Designing a nanobody against a DUF3168 domain-containing protein

The surface this nanobody covers on its target, a DUF3168 domain-containing protein, is formed by two helical stretches and the neighbouring strands. It offers arginines, exposed backbone and several nonpolar side chains.

Target sequence: MSTARMVYQALVRTKELTQLLAHGKKSIYHGHSPNAGTYPVLVYSVISDVPALSADGTELERRITVRIHILTKDGRCRAIHRAVQNTLLPLGFVRAQTQELVEKDIFVEITDYKTAVEGE

Starting nanobody: DVQLVESGGGLVQPGGSLRLSCAASESISDDDILAWYRQGPGEQRELVAVIILENWKNYADSVKGRFTISRDNAKNMVYLLMSNLRPEDTAVYYCNRLYDSPWGQGTQVTVSS

Predicted structure:
């Protein structure tokens, strides 16, 4: 099971989140958004997934960073931001940083979530 | 909606162990996010452990290293193995599917000498 699939499943099962997106779960993209022009949309990426291995090569924990982009036409992303946080915190993530930018009249909020996760 | 029924609680001495079980009324998919919660006397219900699939697990700080969550999707079961129990672990324990499942009746765990 990939980390990306786990994140996707958590996000799409969160009705608080999907109800706020333009096309529900179909507005959740891995890696990058197609430039479809319908907003809000959410993009998630696994930007770091580093195992912490024991001397015998057994994975003891994983250090994972997930990046969330919230794209809106109007800059109103607080409810979406909260829904994402409520999705990821129970899974062992903590919010690391948030930044905002505007490109071609699209507002983008970028939040990184980090965790150490117990391996098998 | 899936109903989840908890069992396996009881009275145990400090330092003891218990295994809680949770039986689901319908099939549990690999994609379900399953959790154990607990509620002590006069306290709010708190998240104790979460599992996605077999190997993505998260625990409350107060139980890390002592509790282990697991699932057996073929048997529609979720488990909580509790070790080195302490009086502050005394609570009603609930199993639930994260994000909008109803609560069951729970199972009482009492840790007392």
């Amino acid at each position: 099971m990939s980390t990306a699939r786990m994140v996707y499943q958590a996000l799409v099962r969160t009705k608080e989140l999907t109800q706020l997106l333009a096309h529900g779960k179909k507005s959740i993209y891995h890696g990058h958004s197609p430039n479809a022009g319908t907003y809000p949309v959410l993009v998630y990426s696994v930007i770091s997934d580093v195992p912490a291995l024991s001397a015998d090569g057994t994975e003891l924990e994983r250090r994972i960073t997930v990046r969330i982009h919230i794209l809106t036409k109007d800059g109103r992303c607080r409810a979406i931001h909260r829904a994402v946080q409520n999705t990821l915190l129970p899974l062992g993530f903590v919010r690391a940083q948030t930044q905002e930018l505007v490109e071609k009249d699209i507002f983008v909020e970028i939040t990184d979530y980090k965790t150490a996760v117990e391996g098998e | 909606d899936v109903q989840l029924v908890e069992s396996g609680g009881g009275l145990v001495q400090p330092g003891g162990s218990l295994r809680l079980s949770c039986a689901a009324s319908e099939s549990i998919s690999d994609d379900d996010i399953l959790a154990w919660y607990r509620q002590g006397p006069g306290e709010q219900r708190e998240l104790v452990a979460v599992i996605i699939l077999e190997n993505w697990k998260n625990y409350a700080d107060s139980v890390k290293g002592r509790f282990t969550i697991s699932r057996d999707n073929a048997k529609n079961m979720v488990y909580l193995l509790m070790s080195n129990l302490r009086p502050e672990d005394t609570a009603v324990y609930y199993c639930n599917r994260l994000y909008d499942s109803p609560w069951g009746q729970g199972t009482q765990v009492t840790v007392s000498s």

Every structure and every change in binding described here comes from computation, not experiment. Residues are numbered sequentially along each chain, without an antibody numbering scheme. Each round makes replacements in the nanobody and compares the result with the incumbent, the best design so far.

Round 1. What does p.Asp32Gln/p.Leu53Ile/p.Tyr59Thr do to the starting design? Prediction: it scores about level, so the start remains the incumbent. In CDR1, neutral Gln32 gives up the salt bridge that Asp32 makes with target Arg13. In CDR2, Ile53 rests against target Arg62, whereas Leu53 meets Met1, and position 59 makes no lasting contact either way. New contacts, including a hydrogen bond from nanobody Asn55 to target Glu59, may offset the losses.

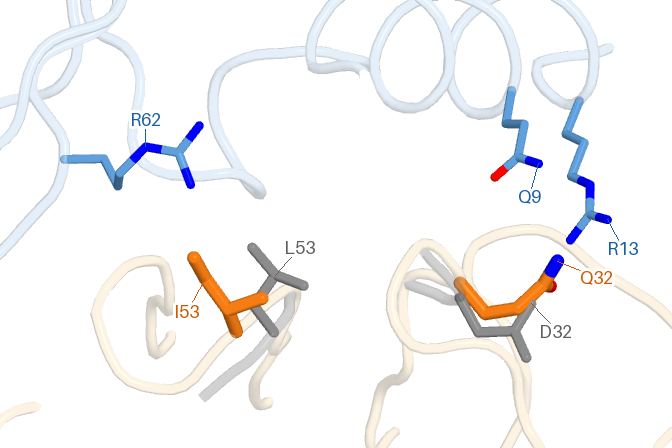
p.Leu53Ile/p.Asp32Gln near target Gln9, Arg13 and Arg62, with the old binder laid onto the new pose, old side chains gray, new ones orange and target residues blue. In every panel, a dashed line is a polar contact in that particular model; the description keeps to bonds found in a majority of the models.

Round 2. How does p.Asp32Asn/p.Val50Phe/p.Leu98Glu fare, with a replacement in each CDR? Prediction: it scores far below the incumbent, and no reliable complex emerges. Val50 only grazes target Pro90 and Leu91, and Leu98 lies against Pro90. Since round 1 tolerates losing the charge at 32, a bulky ring or a carboxylate beside this nonpolar patch is the likelier cause.

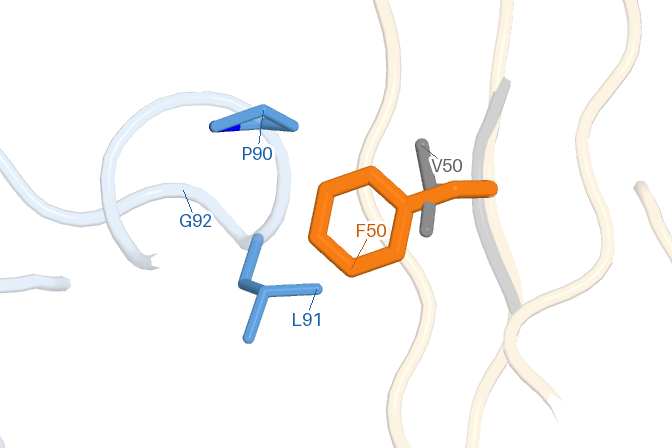
p.Val50Phe beside target Pro90, Leu91 and Gly92, with the variant laid onto the earlier pose.

Round 3. What follows from p.Ser29Asp/p.Val50Met/p.Trp56Phe? Prediction: binding is expected to be greatly impaired, and the nanobody's placement is uncertain. In the incumbent, Ser29 hydrogen-bonds to target Arg13. Trp56, in CDR2, covers target Met6, Ile64, Phe93 and Thr115 and hydrogen-bonds to the Leu91 backbone. Phenylalanine has no side-chain donor for such a bond, though the longer Met50 could equally be responsible.

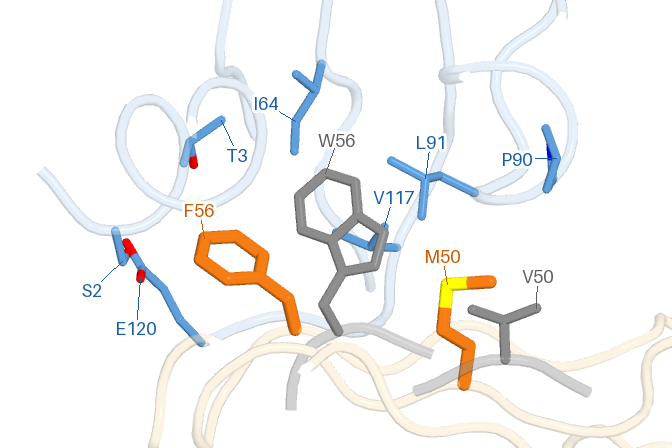
p.Trp56Phe/p.Val50Met with target residues including Ile64, Pro90 and Leu91.

Round 4. Both replacements in p.Trp56Arg/p.Tyr59Ser remove a ring from CDR2, so what happens? Prediction: the variant scores much like the incumbent, which stays. Arg56 loses the tryptophan's packing and hydrogen bond and puts a positive charge near target Arg62, while Ser59 remains out of contact. Nanobody Ile33, Val50 and Asn58 pick up packing, but the contacts do not fully explain why the cost is so small.

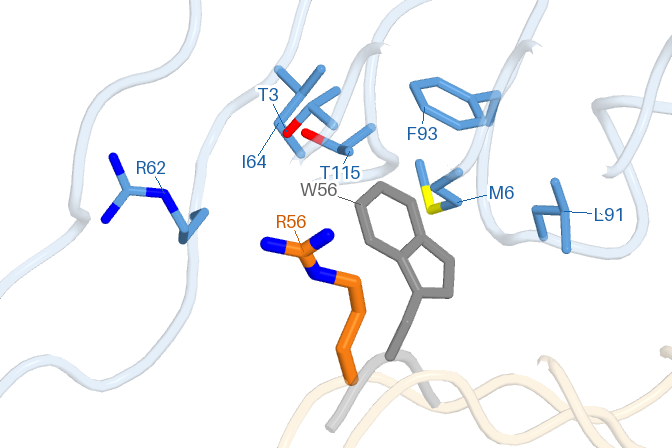
p.Trp56Arg among target residues including Met6, Arg62, Ile64 and Phe93.

Round 5. What comes of placing leucine in CDR1 and CDR3 with p.Asp31Leu/p.Tyr99Leu? Prediction: there is little change, and the start is kept. Leu31 forfeits the salt bridge to target Arg5, but lies along Gln9 and Arg13 and keeps the backbone hydrogen bond to Arg13. Tyr99 leans on target Thr87 and bonds to its backbone, whereas Leu99 merely brushes Thr14 and Asn86. Neither original side chain appears indispensable here.

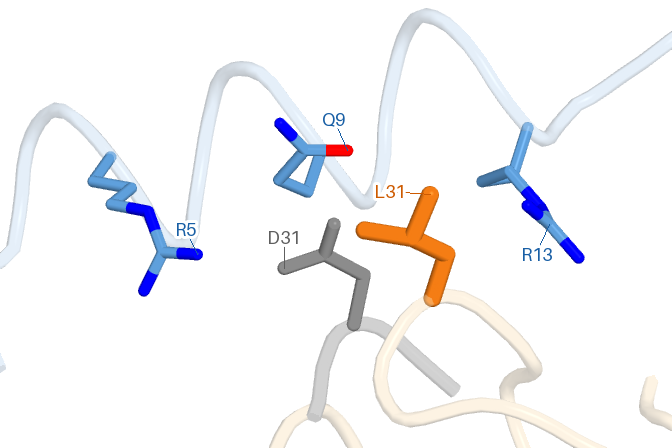
p.Asp31Leu beside target Arg5, Gln9 and Arg13.

Round 6. Where does p.Ser29Thr/p.Asp32Glu/p.Ile33Asp, all within CDR1, leave the design? Prediction: far below the incumbent, without a dependable binding position. Thr29 and Glu32 preserve the chemical groups that engage target Arg13. Ile33, however, sits on target Ala10, and burying an aspartate against a methyl group would cost it its water without supplying a partner. That is a plausible cause, though not an isolated one.

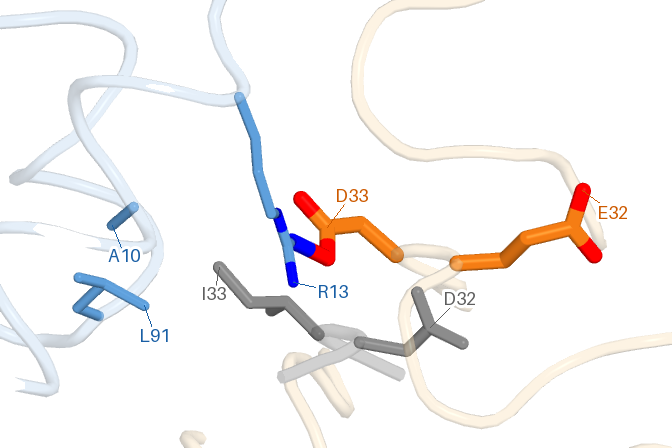
p.Ile33Asp/p.Asp32Glu near target Ala10, Arg13 and Leu91.

Round 7. What is the effect of p.Leu53Gly/p.Tyr99Leu? Prediction: the pair severely impairs modelled binding and yields no trustworthy complex. Leu99 is tolerated in round 5, so suspicion falls on Gly53, which removes the side chain touching target Met1 and may loosen CDR2. Losing Tyr99's hold on target Thr87 could also matter more in this combination.

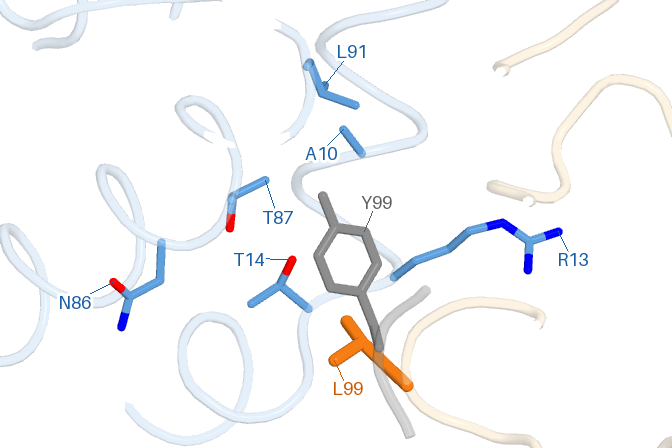
p.Tyr99Leu near target Thr14, Asn86 and Thr87, with the variant laid onto the earlier pose.

Round 8. How does p.Glu54Asp/p.Asp100Phe, in CDR2 and CDR3, compare? Prediction: it scores above the start and becomes the incumbent, carrying both replacements forward. Position 54 has no persistent target contact before or after. Asp100 just reaches target Lys15, while Phe100 holds on to nothing, and nanobody Asp31 loses its backbone hydrogen bond to target Arg13. The contacts leave this gain unexplained.

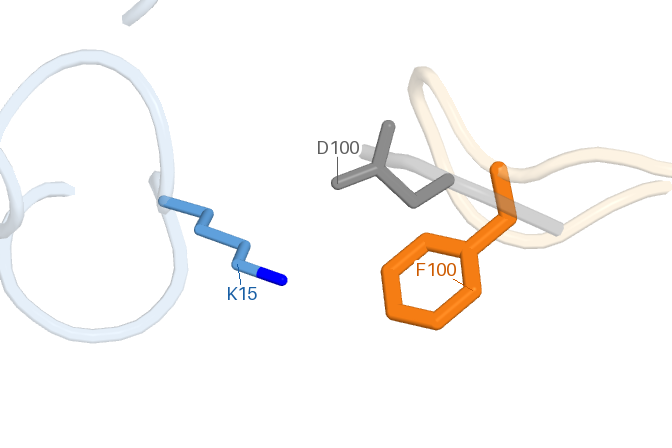
p.Asp100Phe and target Lys15.

Round 9. What about p.Asp31Gln/p.Asp32Arg/p.Tyr99Ile? Prediction: the score falls far below the incumbent's, and the pose is unresolved. CDR1 loses two acids, and Arg32 would face its former salt-bridge partner, target Arg13, with a like charge. Repulsion is a reasonable inference, but Ile99 also removes the tyrosine that now rests on target Asn86 and bonds to its backbone.

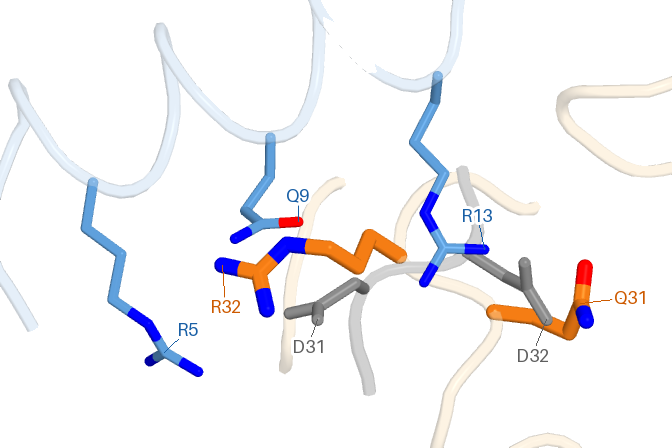
p.Asp32Arg/p.Asp31Gln near target Arg5, Gln9 and Arg13, with the variant laid onto the earlier pose.

Round 10. What happens when p.Asp31Trp/p.Asn55Phe/p.Asn58Trp introduces three aromatic side chains? Prediction: a large loss of expected binding, with no convincing arrangement of the partners. Asp31 lies against target Gln9 and Arg13, and Asn55 against Met1. Asn58, in CDR2, hydrogen-bonds to the backbone of target Pro90 and nestles against Leu91 and Gly92. Such close contact with backbone probably leaves little room for tryptophan, although any of the rings might interfere.

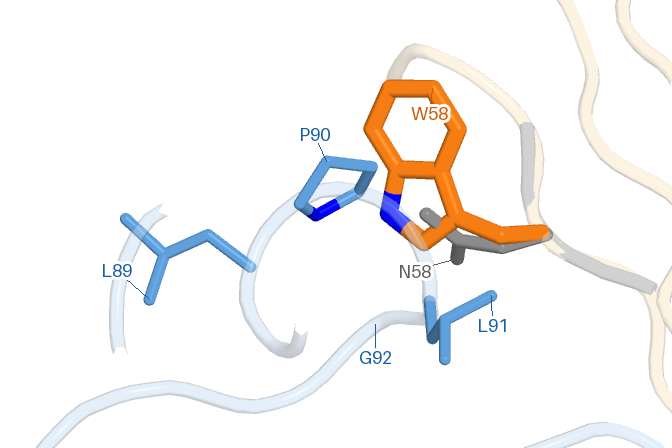
p.Asn58Trp beside target Pro90, Leu91 and Gly92, with the variant laid onto the earlier pose.

Round 11. How does CDR2 respond to p.Leu53Trp/p.Trp56Tyr? Prediction: the variant scores below the incumbent. Trp53 meets target Met6 and Arg62, where leucine meets Met1, Arg5 and Met6. Tyr56 keeps the hydrogen bond to the target's Leu91 backbone and gains Arg62, but leaves Met6, Ile64 and Phe93. The pose shifts, and nanobody Asp31 and Ile52 come away from target Gln9, perhaps because of the added bulk at 53.

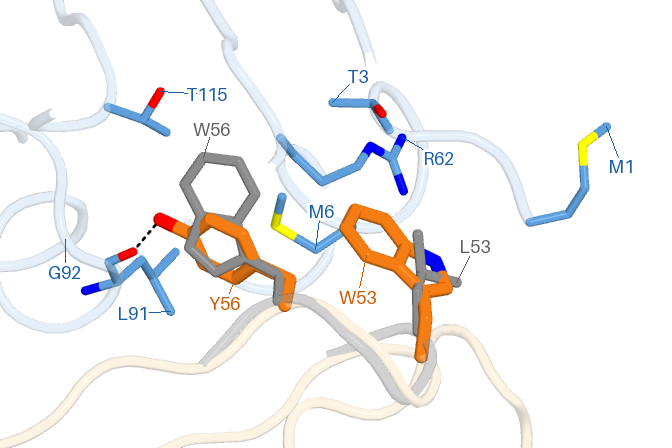
p.Trp56Tyr/p.Leu53Trp near target Met6, Arg62 and Leu91, with the old binder laid onto the new pose.

Round 12. What does p.Ser29Glu/p.Asp31Glu/p.Ile52Ala bring? Prediction: it improves computed binding, and all three replacements enter the new incumbent. Glu31 restores the salt bridge to target Arg5 and the backbone hydrogen bond to Arg13, while Glu29 makes no stable contact. In CDR2, Ala52 keeps target Met6 but releases Gln9 and Ala10, and nanobody Tyr99 gains Ala10 and Arg13. A smaller side chain at 52 may let the loops settle against the helix, but the credit cannot be divided.

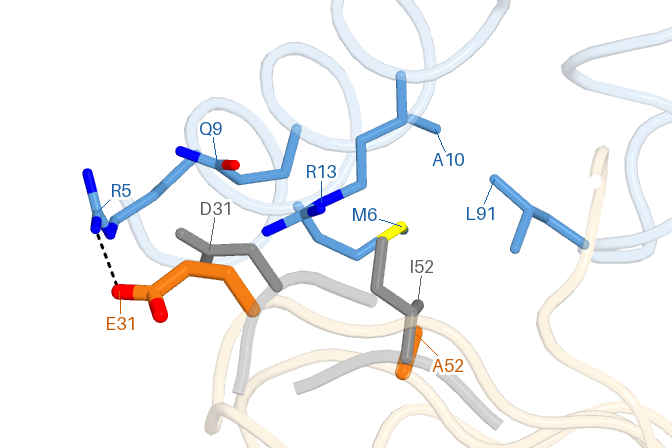
p.Ile52Ala/p.Asp31Glu with target residues including Arg5, Met6, Ala10 and Arg13.

Round 13. How does p.Asp54Met/p.Asn58Lys/p.Leu98Lys turn out? Prediction: it lands far below the incumbent, with no well-defined complex. Met54 replaces an aspartate that now touches target Ser2. The lysines replace Asn58, which bonds to the backbone of target Pro90, and Leu98, which lies against that proline. Long, charged side chains probably suit this nonpolar patch poorly, especially near the target's own arginines.

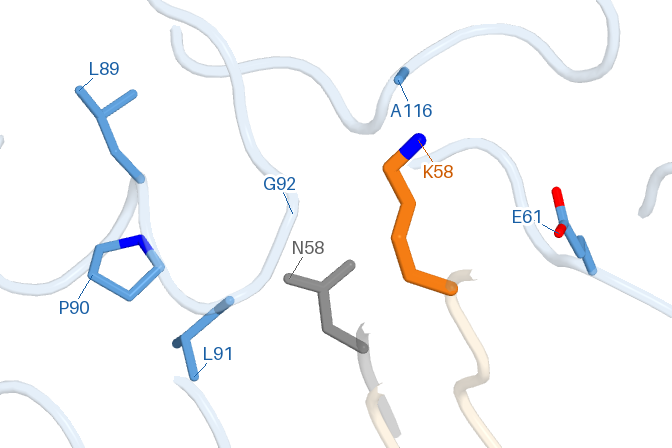
p.Asn58Lys with target residues including Pro90, Leu91 and Gly92.

Round 14. What results from p.Glu31Asp/p.Trp56Tyr/p.Phe100Asp, which restores two starting residues? Prediction: it scores above the incumbent and takes its place. Asp31 now forms salt bridges with target Arg13 as well as Arg5. Tyr56 trades target Phe93 and Thr115 for Arg62 and Leu91, keeping Met6, Ile64 and the backbone hydrogen bond. Asp100 scarcely reaches target Lys15, and nanobody Asp54 gains a hydrogen bond to target Ser2. Set beside round 11, this suggests that the value of Tyr56 depends on its neighbours.

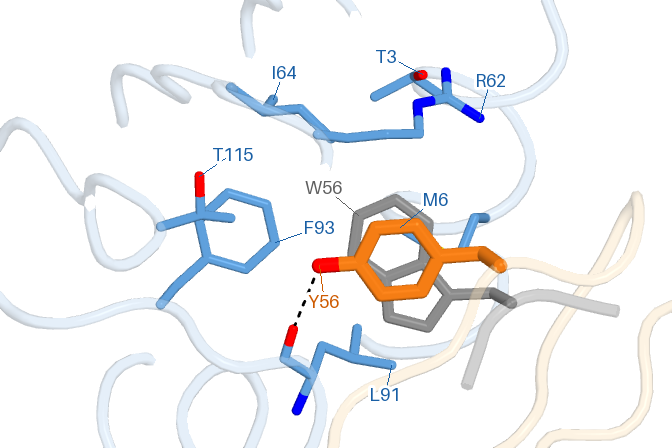
p.Trp56Tyr among target residues including Met6, Arg62, Ile64 and Leu91.

Round 15. What does p.Asp31Tyr/p.Val50Trp/p.Tyr56Ile change? Prediction: it is expected to impair binding greatly, leaving the pose in doubt. Tyr31 cannot form salt bridges with target Arg5 and Arg13, Trp50 may crowd target Pro90, and Ile56 has no polar group to offer the Leu91 backbone. Rounds 4 and 5 tolerate losing bonds at 56 and 31, so shape or accumulated losses may matter more.

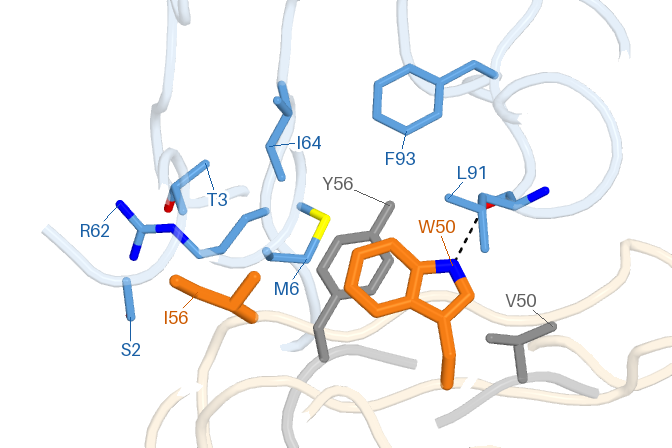
p.Tyr56Ile/p.Val50Trp with target residues including Met6, Ile64 and Leu91.

Round 16. Where does p.Asp31Trp/p.Asn58His/p.Leu98Met stand? Prediction: far below the incumbent, with no credible docking position. Trp31 removes the charge facing target Arg5 and Arg13. Histidine can donate a hydrogen bond and methionine is nonpolar, but neither has the shape of the residue it replaces against target Pro90. Since Trp31 also appears in round 10, it may be the main cause.

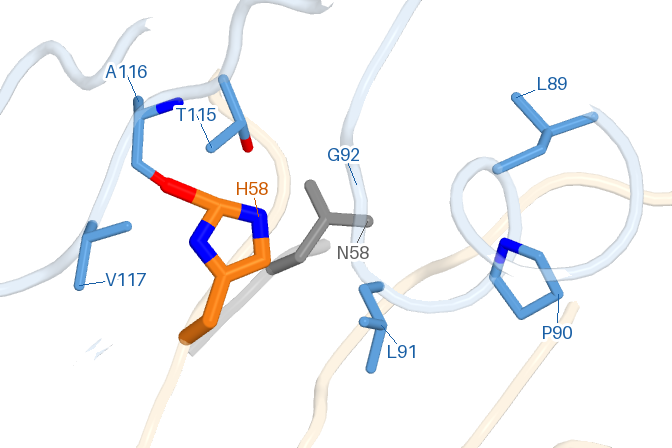
p.Asn58His with target residues including Pro90, Leu91 and Gly92.

Round 17. What is the outcome of p.Val50Ile/p.Asp54Ser/p.Tyr99Met? Prediction: modelled binding drops sharply and no pose is reliable, so the incumbent stays. Ile50 adds bulk where valine already touches target Pro90, and Ser54 may not reproduce the hydrogen bond to target Ser2. Met99 lacks the ring and hydroxyl of a tyrosine that spans target Ala10, Arg13 and Thr87. Several modest losses may add up.

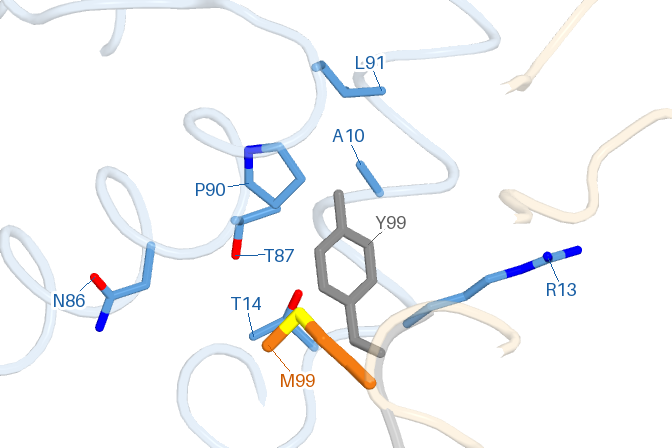
p.Tyr99Met near target Ala10, Arg13 and Thr87, with the variant laid onto the earlier pose.

The best design overall is that of round 14, which scores far above the start and has a confidently modelled interface. Its net replacements are p.Ser29Glu/p.Ile52Ala/p.Glu54Asp/p.Trp56Tyr.

Final nanobody: DVQLVESGGGLVQPGGSLRLSCAASESIEDDDILAWYRQGPGEQRELVAVIALDNYKNYADSVKGRFTISRDNAKNMVYLLMSNLRPEDTAVYYCNRLYDSPWGQGTQVTVSS

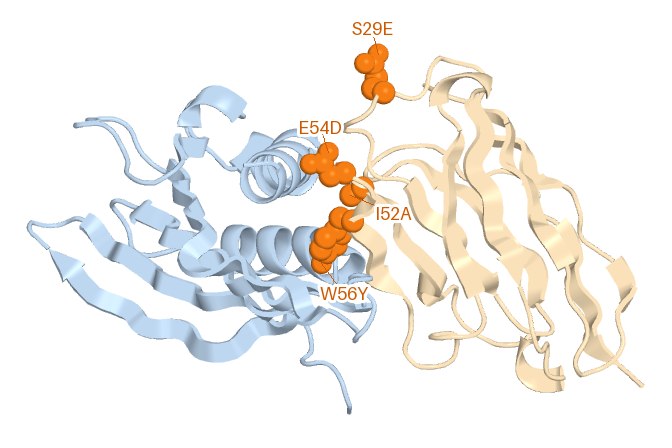
The whole final complex, with the target pale blue, the binder pale orange and the side chains that differ from the start as orange spheres.

Against target Arg5 and Arg13, the predictions favor acidic side chains at nanobody positions 31 and 32, although a neutral residue at either is sometimes tolerated. Along the same helix, they favor nonpolar Ile33 on target Ala10, small Ala52 on Met6, and Leu53 and Asp54 near Ser2. Position 56 suits an aromatic residue that can both cover target Met6 and Ile64 and donate a hydrogen bond to the Leu91 backbone. Tyr99 plays a similar double role at target Thr87.

Around target Pro90, the predictions favor keeping nonpolar Leu47 in the framework, Val50 and Leu98, with compact Asn58 bonding to the backbone. Every variant that alters 50, 58 or 98 scores far lower, though always with other replacements present. With that caveat, the predictions argue against extra bulk or charge on this patch, an aromatic residue at 31, a positive charge at 32, an acid at 33, and glycine or tryptophan at 53.